Nanobody variants against Immunity protein 51

The nanobody covers a surface of Immunity protein 51, from the Terrabacteria group, made mostly of strands, with adjoining loops and part of a helix.

Target sequence: MNEDLEKKLEPFFWIEYKGGVSLGLSAGSFKKEIFDTRKDEGFEGNGYDWGSLARVFLNEKMPELKGEINLDPEAEMFSAYSKNAMALQKFALGFRAMCDDDEMMSNLFSQVEID

Starting nanobody: QVQLVESGGGLVQAGGSLRLSCAASGRTSSIAAVGWFRQAPGKEREIVGAILWFGPYTYYADSVRGRVTISRDYAQNTVYLQMNSLKPEDTAVYYCAAKTGRSLNEPPTEEEADYWGQGTQVTVSS

Backbone model:
């Protein structure tokens, strides 16, 4: 990954290691305003909420990557990883670009199911 | 812009256990991975193990395989090194190190580390 790609992914970060790649986000502030639109349903913009949004994004926008991308969110962070660097990079760029499109992001978030 | 502080070192008998802590402060959101290194007297510093801050990857050196576990606590910005079945050969100063770069070698190298702690002494008596 070059410096330009790393900047395009901010505030997500990317790390490569033997056997895989990971995309991470320290959750809780980035795009919190979108998650706040459903705050009365319990959404906080935490890592689990980001994980749910990512699953909808994969299903709707990049279904061909579903078998390649592993989502492993926690309360403080969103994490996605894959042993296929090309697949994760495609997901990362698309998911990050979604964050710049408030209408698309809100539409996908509206499809996230509640318990 | 990241500060690391190790704690939990000390004297322990062979066969015993010890848990080291590495507390991170500052721009901790920039941390991609944390590693533990050790330096025994008269030896070069060597990797003990490493963990991604985000993701599934862990690494353990062969010399400690099966005897150590690295874990993290995101709320406390802390990484732990649990060491079991300690041997006199494990006597060393243990350092935590953090990396913010885009890749992690295997084994992780000290040249990759961007930040280092001051070290904590572990002494295993026979």
């Amino acid at each position: 990954m070059n410096e330009d790609l790393e900047k395009k992914l901010e505030p997500f970060f990317w790390i490569e290691y033997k056997g895989g790649v990971s995309l991470g986000l320290s959750a809780g502030s980035f795009k919190k305003e979108i998650f706040d639109t459903r705050k009365d349903e319990g959404f906080e913009g935490n890592g689990y909420d980001w994980g749910s949004l990512a699953r909808v994004f994969l299903n709707e926008k990049m279904p061909e990557l579903k078998g390649e991308i592993n989502l492993d969110p926690e309360a403080e962070m969103f994490s996605a990883y894959s042993k296929n660097a090309m697949a994760l990079q495609k997901f990362a760029l698309g998911f990050r670009a979604m964050c710049d499109d408030d209408e698309m992001m809100s539409n996908l978030f509206s499809q996230v199911e509640i318990d | 812009q990241v500060q690391l502080v190790e704690s939990g070192g000390g004297l322990v008998q062979a066969g015993g256990s010890l848990r080291l802590s590495c507390a991170a402060s500052g721009r901790t959101s920039s941390i991609a991975a944390v590693g533990w290194f050790r330096q025994a007297p008269g030896k070069e510093r060597e990797i003990v193990g490493a963990i991604l801050w985000f993701g599934p990857y862990t690494y353990y050196a062969d010399s400690v395989r099966g005897r150590v576990t690295i874990s993290r606590d995101y709320a406390q910005n802390t990484v732990y090194l649990q060491m079991n079945s300690l041997k006199p050969e494990d006597t060393a100063v243990y350092y935590c190190a953090a990396k913010t770069g885009r890749s992690l070698n295997e084994p992780p190298t000290e040249e990759e580390a961007d930040y280092w702690g001051q070290g904590t002494q572990v002494t295993v008596s026979s």

All structures and outcomes here come from computation, not from experiment. Numbering runs sequentially along each chain and follows no antibody scheme. Each variant edits the working design, meaning the best nanobody so far, and is compared with it.

1. L52→D replaces a CDR2 leucine resting on target I15 and Y17. The model estimates that binding drops sharply. The variant cannot be placed reliably, probably because a carboxylate is costly to bury against nonpolar side chains.

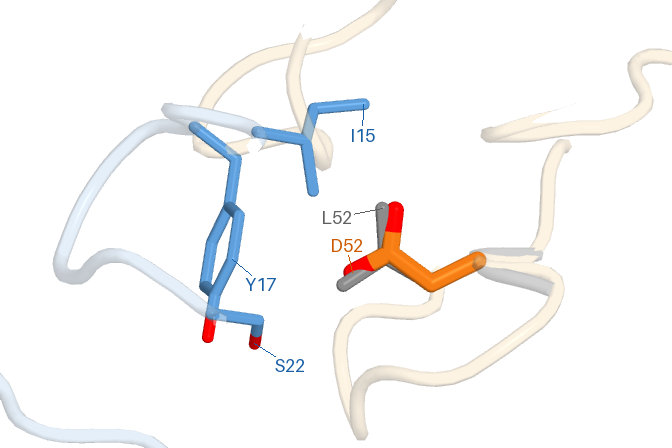
L52→D overlaid on the earlier pose, with the old side chain gray, the new one orange and target I15, Y17 and S22 blue. In every panel, a dashed line is a polar contact in that particular model; the discussion ignores those that don't recur across predictions.

2. L104→T alters a CDR3 residue whose backbone hydrogen-bonds to that of target E16. The modelled complex appears far less stable than the working design. No dependable pose emerges. Threonine has the same backbone groups, so leucine's side chain may help position the loop.

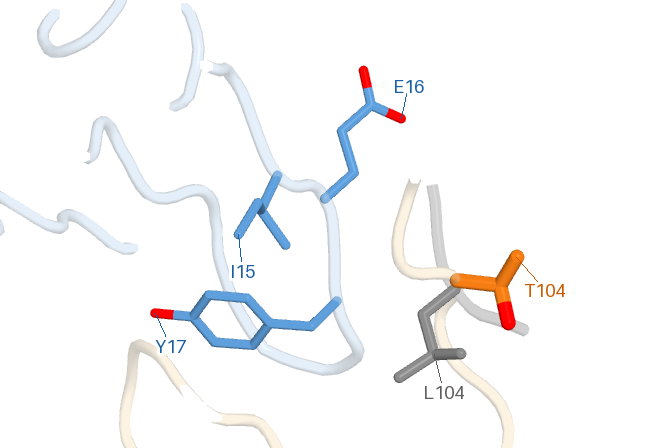
L104→T beside target I15, E16 and Y17.

3. W53→R replaces a CDR2 tryptophan that grazes target M77. The predicted interface is better, and the edit carries forward. Arginine finds no consistent partner in this model, so contacts do not explain the gain.

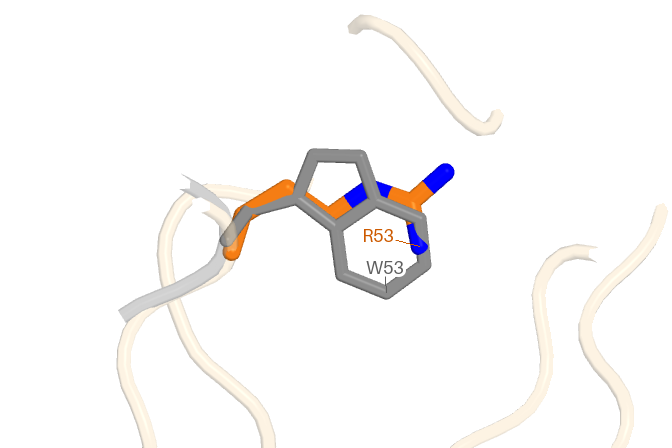
W53→R, with no target residue near enough to draw.

4. R102→K + S103→D edits CDR3, where R102 lies against target E6 and F13 and pairs backbones with E16, which S103 brushes. Predicted hold on the target: looser. K102 keeps the backbone bond, meets target M1 and forms a salt bridge with E6, but leaves F13. Binder E106 also loses its bridge to target K18. Either edit could be responsible.

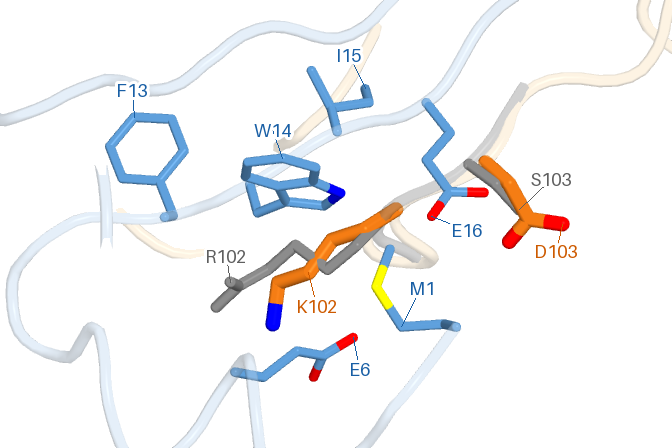
R102→K + S103→D with target M1, E6, F13 and E16.

5. S29→N + Y57→Q changes a CDR1 serine with no regular partner and a CDR2 tyrosine lying against target Y17. Estimated binding is much weaker. The nanobody has no reliable placement. Loss of the aromatic contact is a plausible cause, though this variant cannot separate the edits.

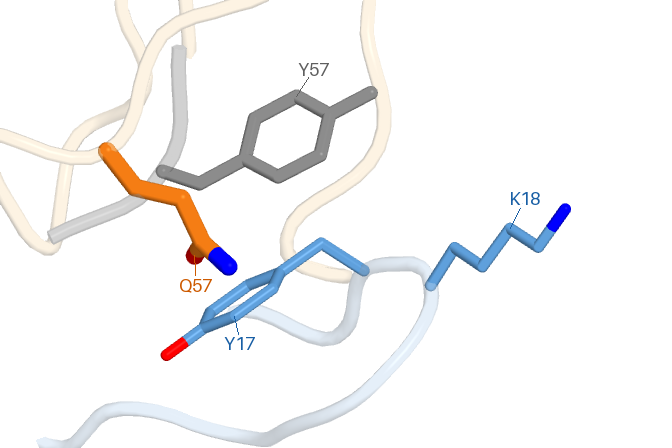
Y57→Q overlaid on the earlier pose, near target Y17 and K18.

6. K99→Y changes a CDR3 lysine with no lasting target contact. The modelled complex appears more stable, and Y99 joins the working design. Tyrosine does not engage the target either, so any benefit may be indirect, perhaps through loop shape.

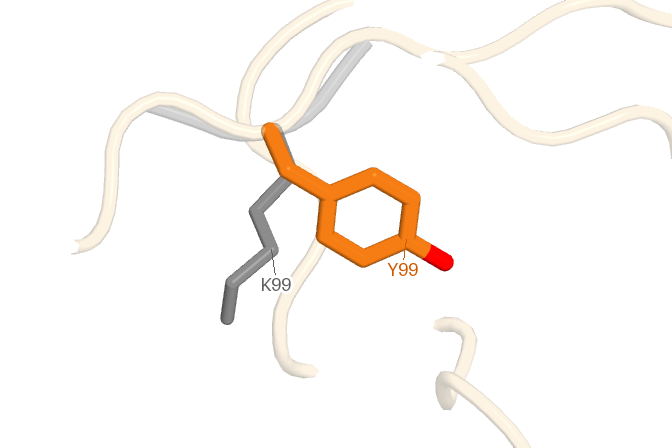
K99→Y, with no target residue within drawing range.

7. S29→L replaces a serine that now skims target F13 and S26. The predicted interface is about equal to that of the working design, so serine stays. Leucine only brushes target S26, apparently burying too little surface to matter.

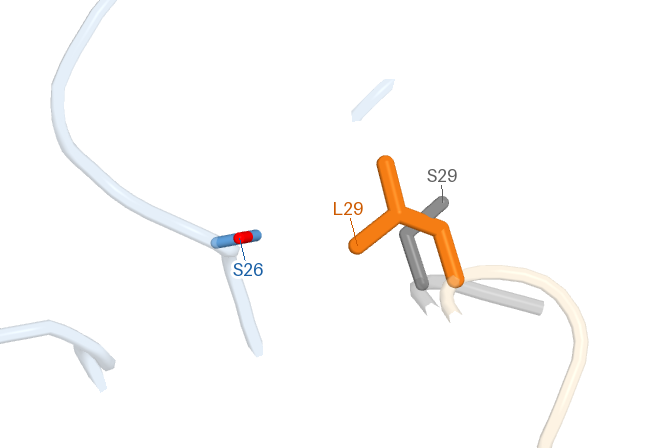
S29→L near target S26.

8. S103→N alters a serine in faint contact with target I15 and E16. Expected hold: neither tighter nor looser, and the edit is not kept. Asparagine makes the same marginal contacts, which may be why little changes.

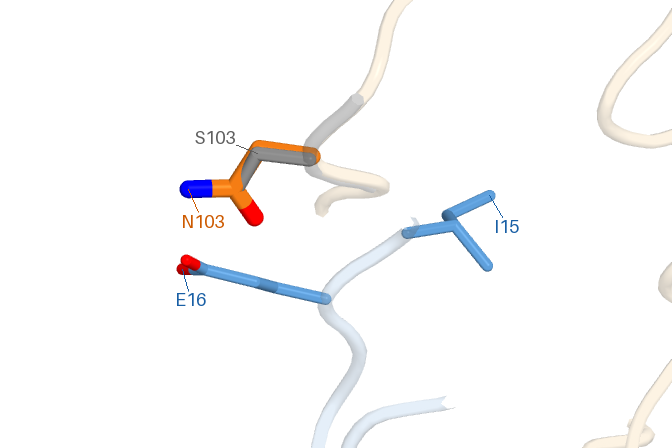
S103→N beside target I15 and E16.

9. G55→Y + S103→R enlarges a CDR2 glycine grazing target S22 and S79, and the serine beside target I15 and E16. The model estimates a large loss of binding. Y55 meets target Y17, G20 and Y81 and hydrogen-bonds to the G19 backbone, while R103 forms a salt bridge with target E16. However, binder L52 leaves target I15, and binder E106 loses its bridge to K18. The added bulk may displace existing contacts, with neither edit singled out.

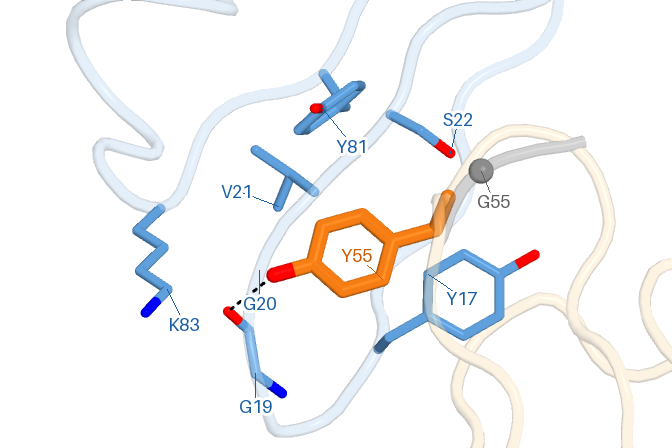
G55→Y among target Y17, G19, G20, S22 and Y81.

10. N105→P + E106→D edits CDR3, where N105 has no steady partner and E106 forms a salt bridge with target K18. The modelled complex appears far more stable, and both edits carry forward. P105 stays out of regular contact, and D106 touches K18 without the bridge. Binder A32, Y57 and S103 gain packing against target F13, K18 and E16, respectively, while binder L52 loses I15 and binder R53 loses S26 and M77. Proline may stiffen the loop and reseat the nanobody, but the credit belongs to the pair.

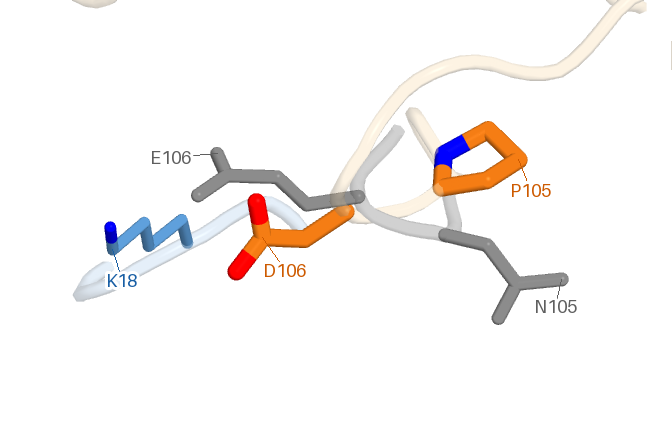
N105→P + E106→D near target K18.

11. D106→Y replaces the aspartate resting on target K18. The predicted interface is far worse. Tyrosine reaches target Y17 and K18, but binder Y57 loses K18, and binder L52 and R53 regain contacts with target I15 and S26. The ring may disturb the new seating, and it removes a negative charge beside the lysine.

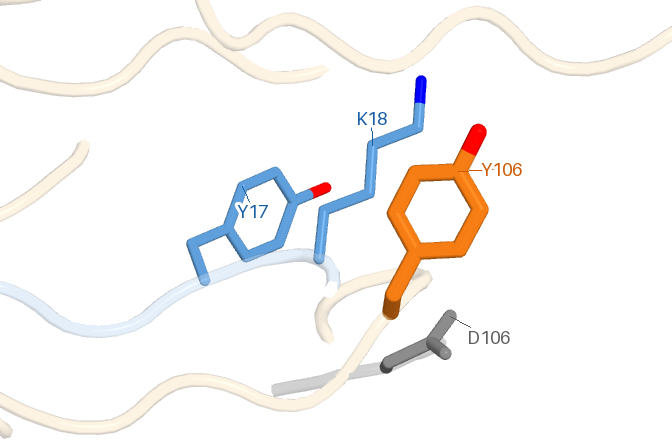
D106→Y with target Y17 and K18.

12. S29→N, now alone, changes a serine that skims target F13. Predicted hold: about the same, so serine stays. Asparagine adds a hydrogen bond to target S26, perhaps merely replacing one with water. This points to Y57→Q as the likelier problem in variant 5, although the background has since changed.

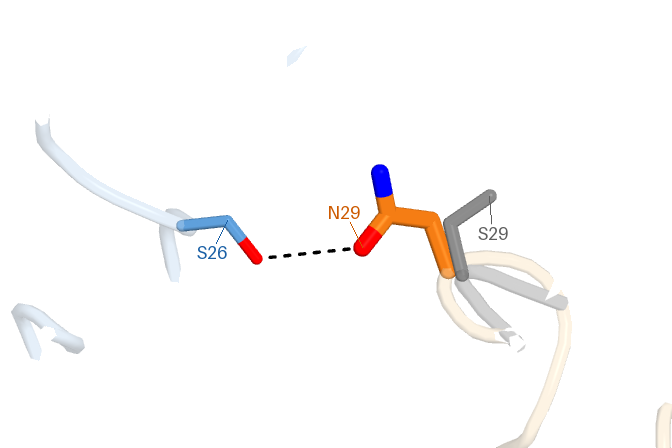
S29→N near target S26.

13. A32→V enlarges a CDR1 alanine nestled against target F13 and I15. Estimated binding falls steeply. Valine retains only I15, and binder F54 loses packing with target I15, S22 and L23. New contacts elsewhere, including a salt bridge from binder R102 to target E6, do not compensate. The two extra methyl groups probably crowd a snug site.

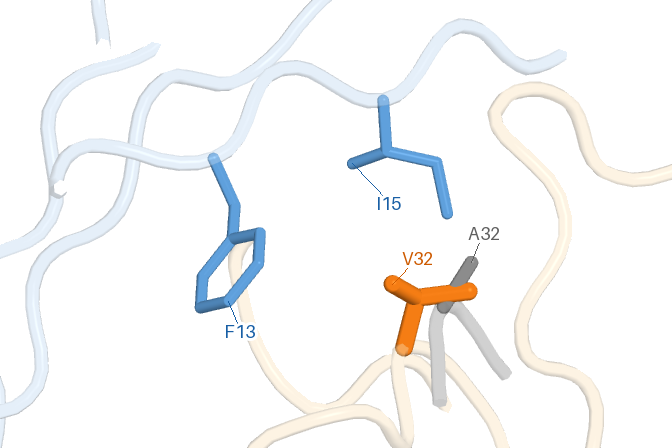
A32→V against target F13 and I15.

14. F54→H replaces the CDR2 ring that sits among target F13, I15, S22, L23, G24 and M77. The modelled complex appears less stable. Histidine keeps those neighbours and adds hydrogen bonds to target S22 and the backbones of F13 and G24. These may not repay the cost of stripping water from a polar ring.

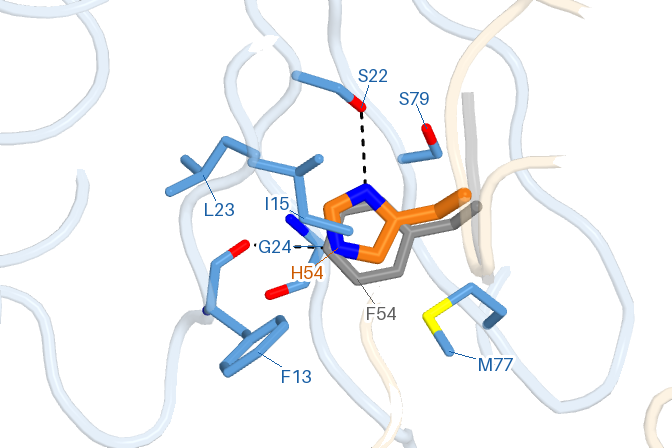
F54→H among target F13, I15, S22, L23, G24 and M77.

15. S103→T adds a methyl group to a serine now resting on target E16. The predicted interface is worse. Threonine keeps that contact, but binder Y57 loses target K18. Since asparagine is tolerated in an earlier background, branching next to the backbone may matter more than size.

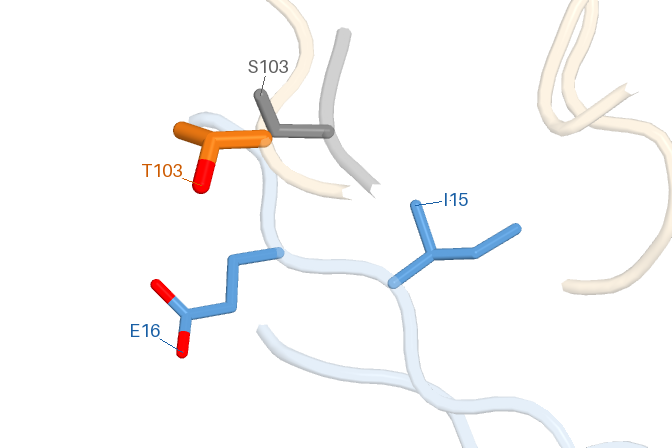
S103→T beside target I15 and E16.

16. L52→R replaces the leucine lying against target Y17. Expected hold: much looser. As with aspartate, no trustworthy pose results, suggesting that this nonpolar site accepts neither charge.

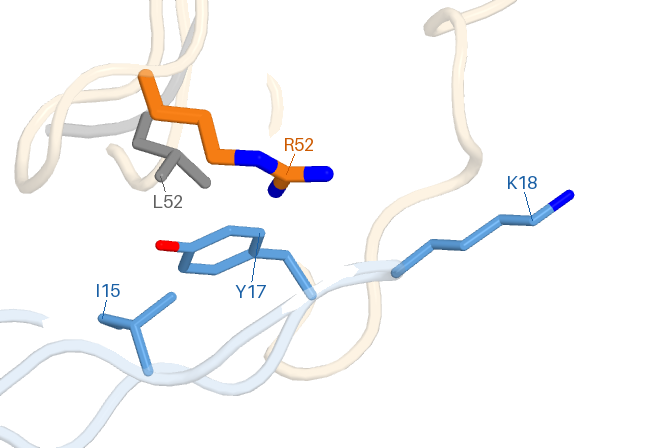
L52→R near target I15, Y17 and K18.

17. P56→G removes a CDR2 proline ring that contacts target Y17 and Y81. The model estimates greatly diminished binding. Glycine only grazes Y81, and binder A32 and Y57 lose target F13 and K18, respectively. Proline likely supplies both nonpolar surface and loop rigidity.

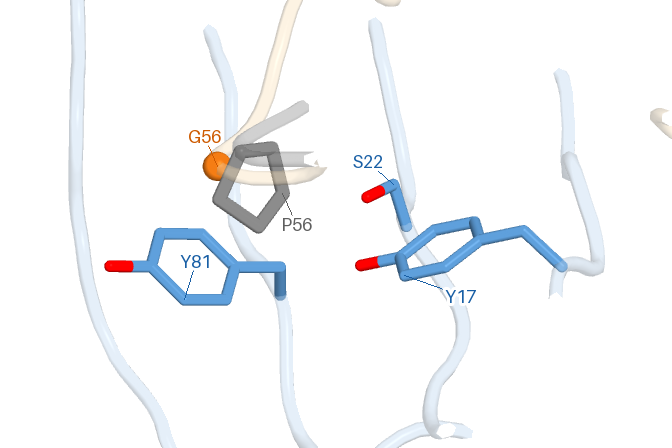
P56→G with target Y17, S22 and Y81.

18. P56→K replaces the same proline beside target Y17 and Y81. The modelled complex appears far less stable. Lysine trades both tyrosines for a salt bridge with target D72, while binder F54 loses S22 and L23 and binder Y57 loses K18. The charge pair seems a poor substitute for the ring's fit.

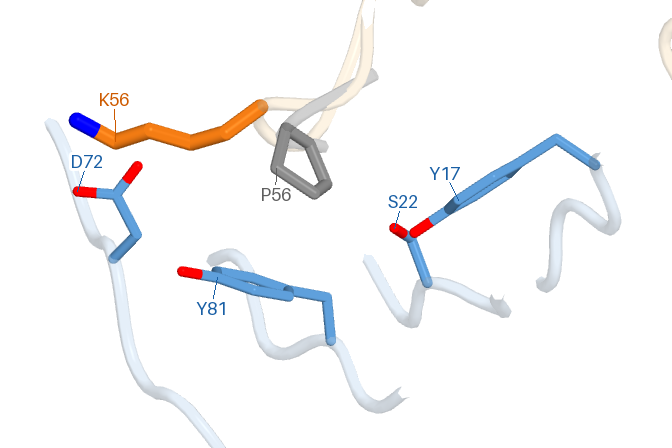
P56→K with target Y17, S22, D72 and Y81.

The best design overall is variant 10, carrying W53→R + K99→Y + N105→P + E106→D. It is predicted to bind far better than the start, and its interface is modelled with confidence.

Final nanobody: QVQLVESGGGLVQAGGSLRLSCAASGRTSSIAAVGWFRQAPGKEREIVGAILRFGPYTYYADSVRGRVTISRDYAQNTVYLQMNSLKPEDTAVYYCAAYTGRSLPDPPTEEEADYWGQGTQVTVSS

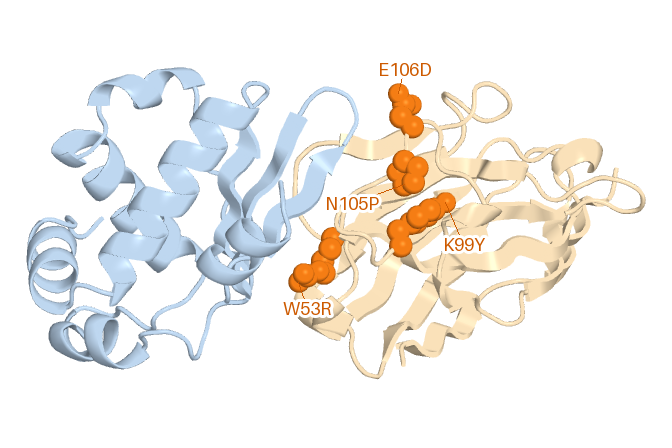
The final complex, with the target pale blue, the binder pale orange and side chains that differ from the start as orange spheres.

Against this target, the predictions favor close, largely nonpolar packing on the strands. Binder F54 covers the patch around target F13, I15 and M77, with a small alanine at binder position 32 alongside. A hydrophobic L52, a rigid P56 and probably an aromatic Y57 gather around target Y17. In CDR3, R102 and L104 pair backbones with target E16, and leucine is strongly preferred to threonine at 104. P105 and D106 are favored together near target K18, as are R53 and Y99 for reasons the contacts leave open. Framework R72, Y74 and A75 meet the target stretch from E74 to M77 but remain untested, while binder position 29 tolerates both replacements tried.

The predictions argue against charge at binder position 52, a polar ring at 54, extra bulk at 32 or 106, threonine at 103 and loss of proline at 56. They give little reward for an added hydrogen bond or salt bridge, especially one that comes at the expense of existing packing.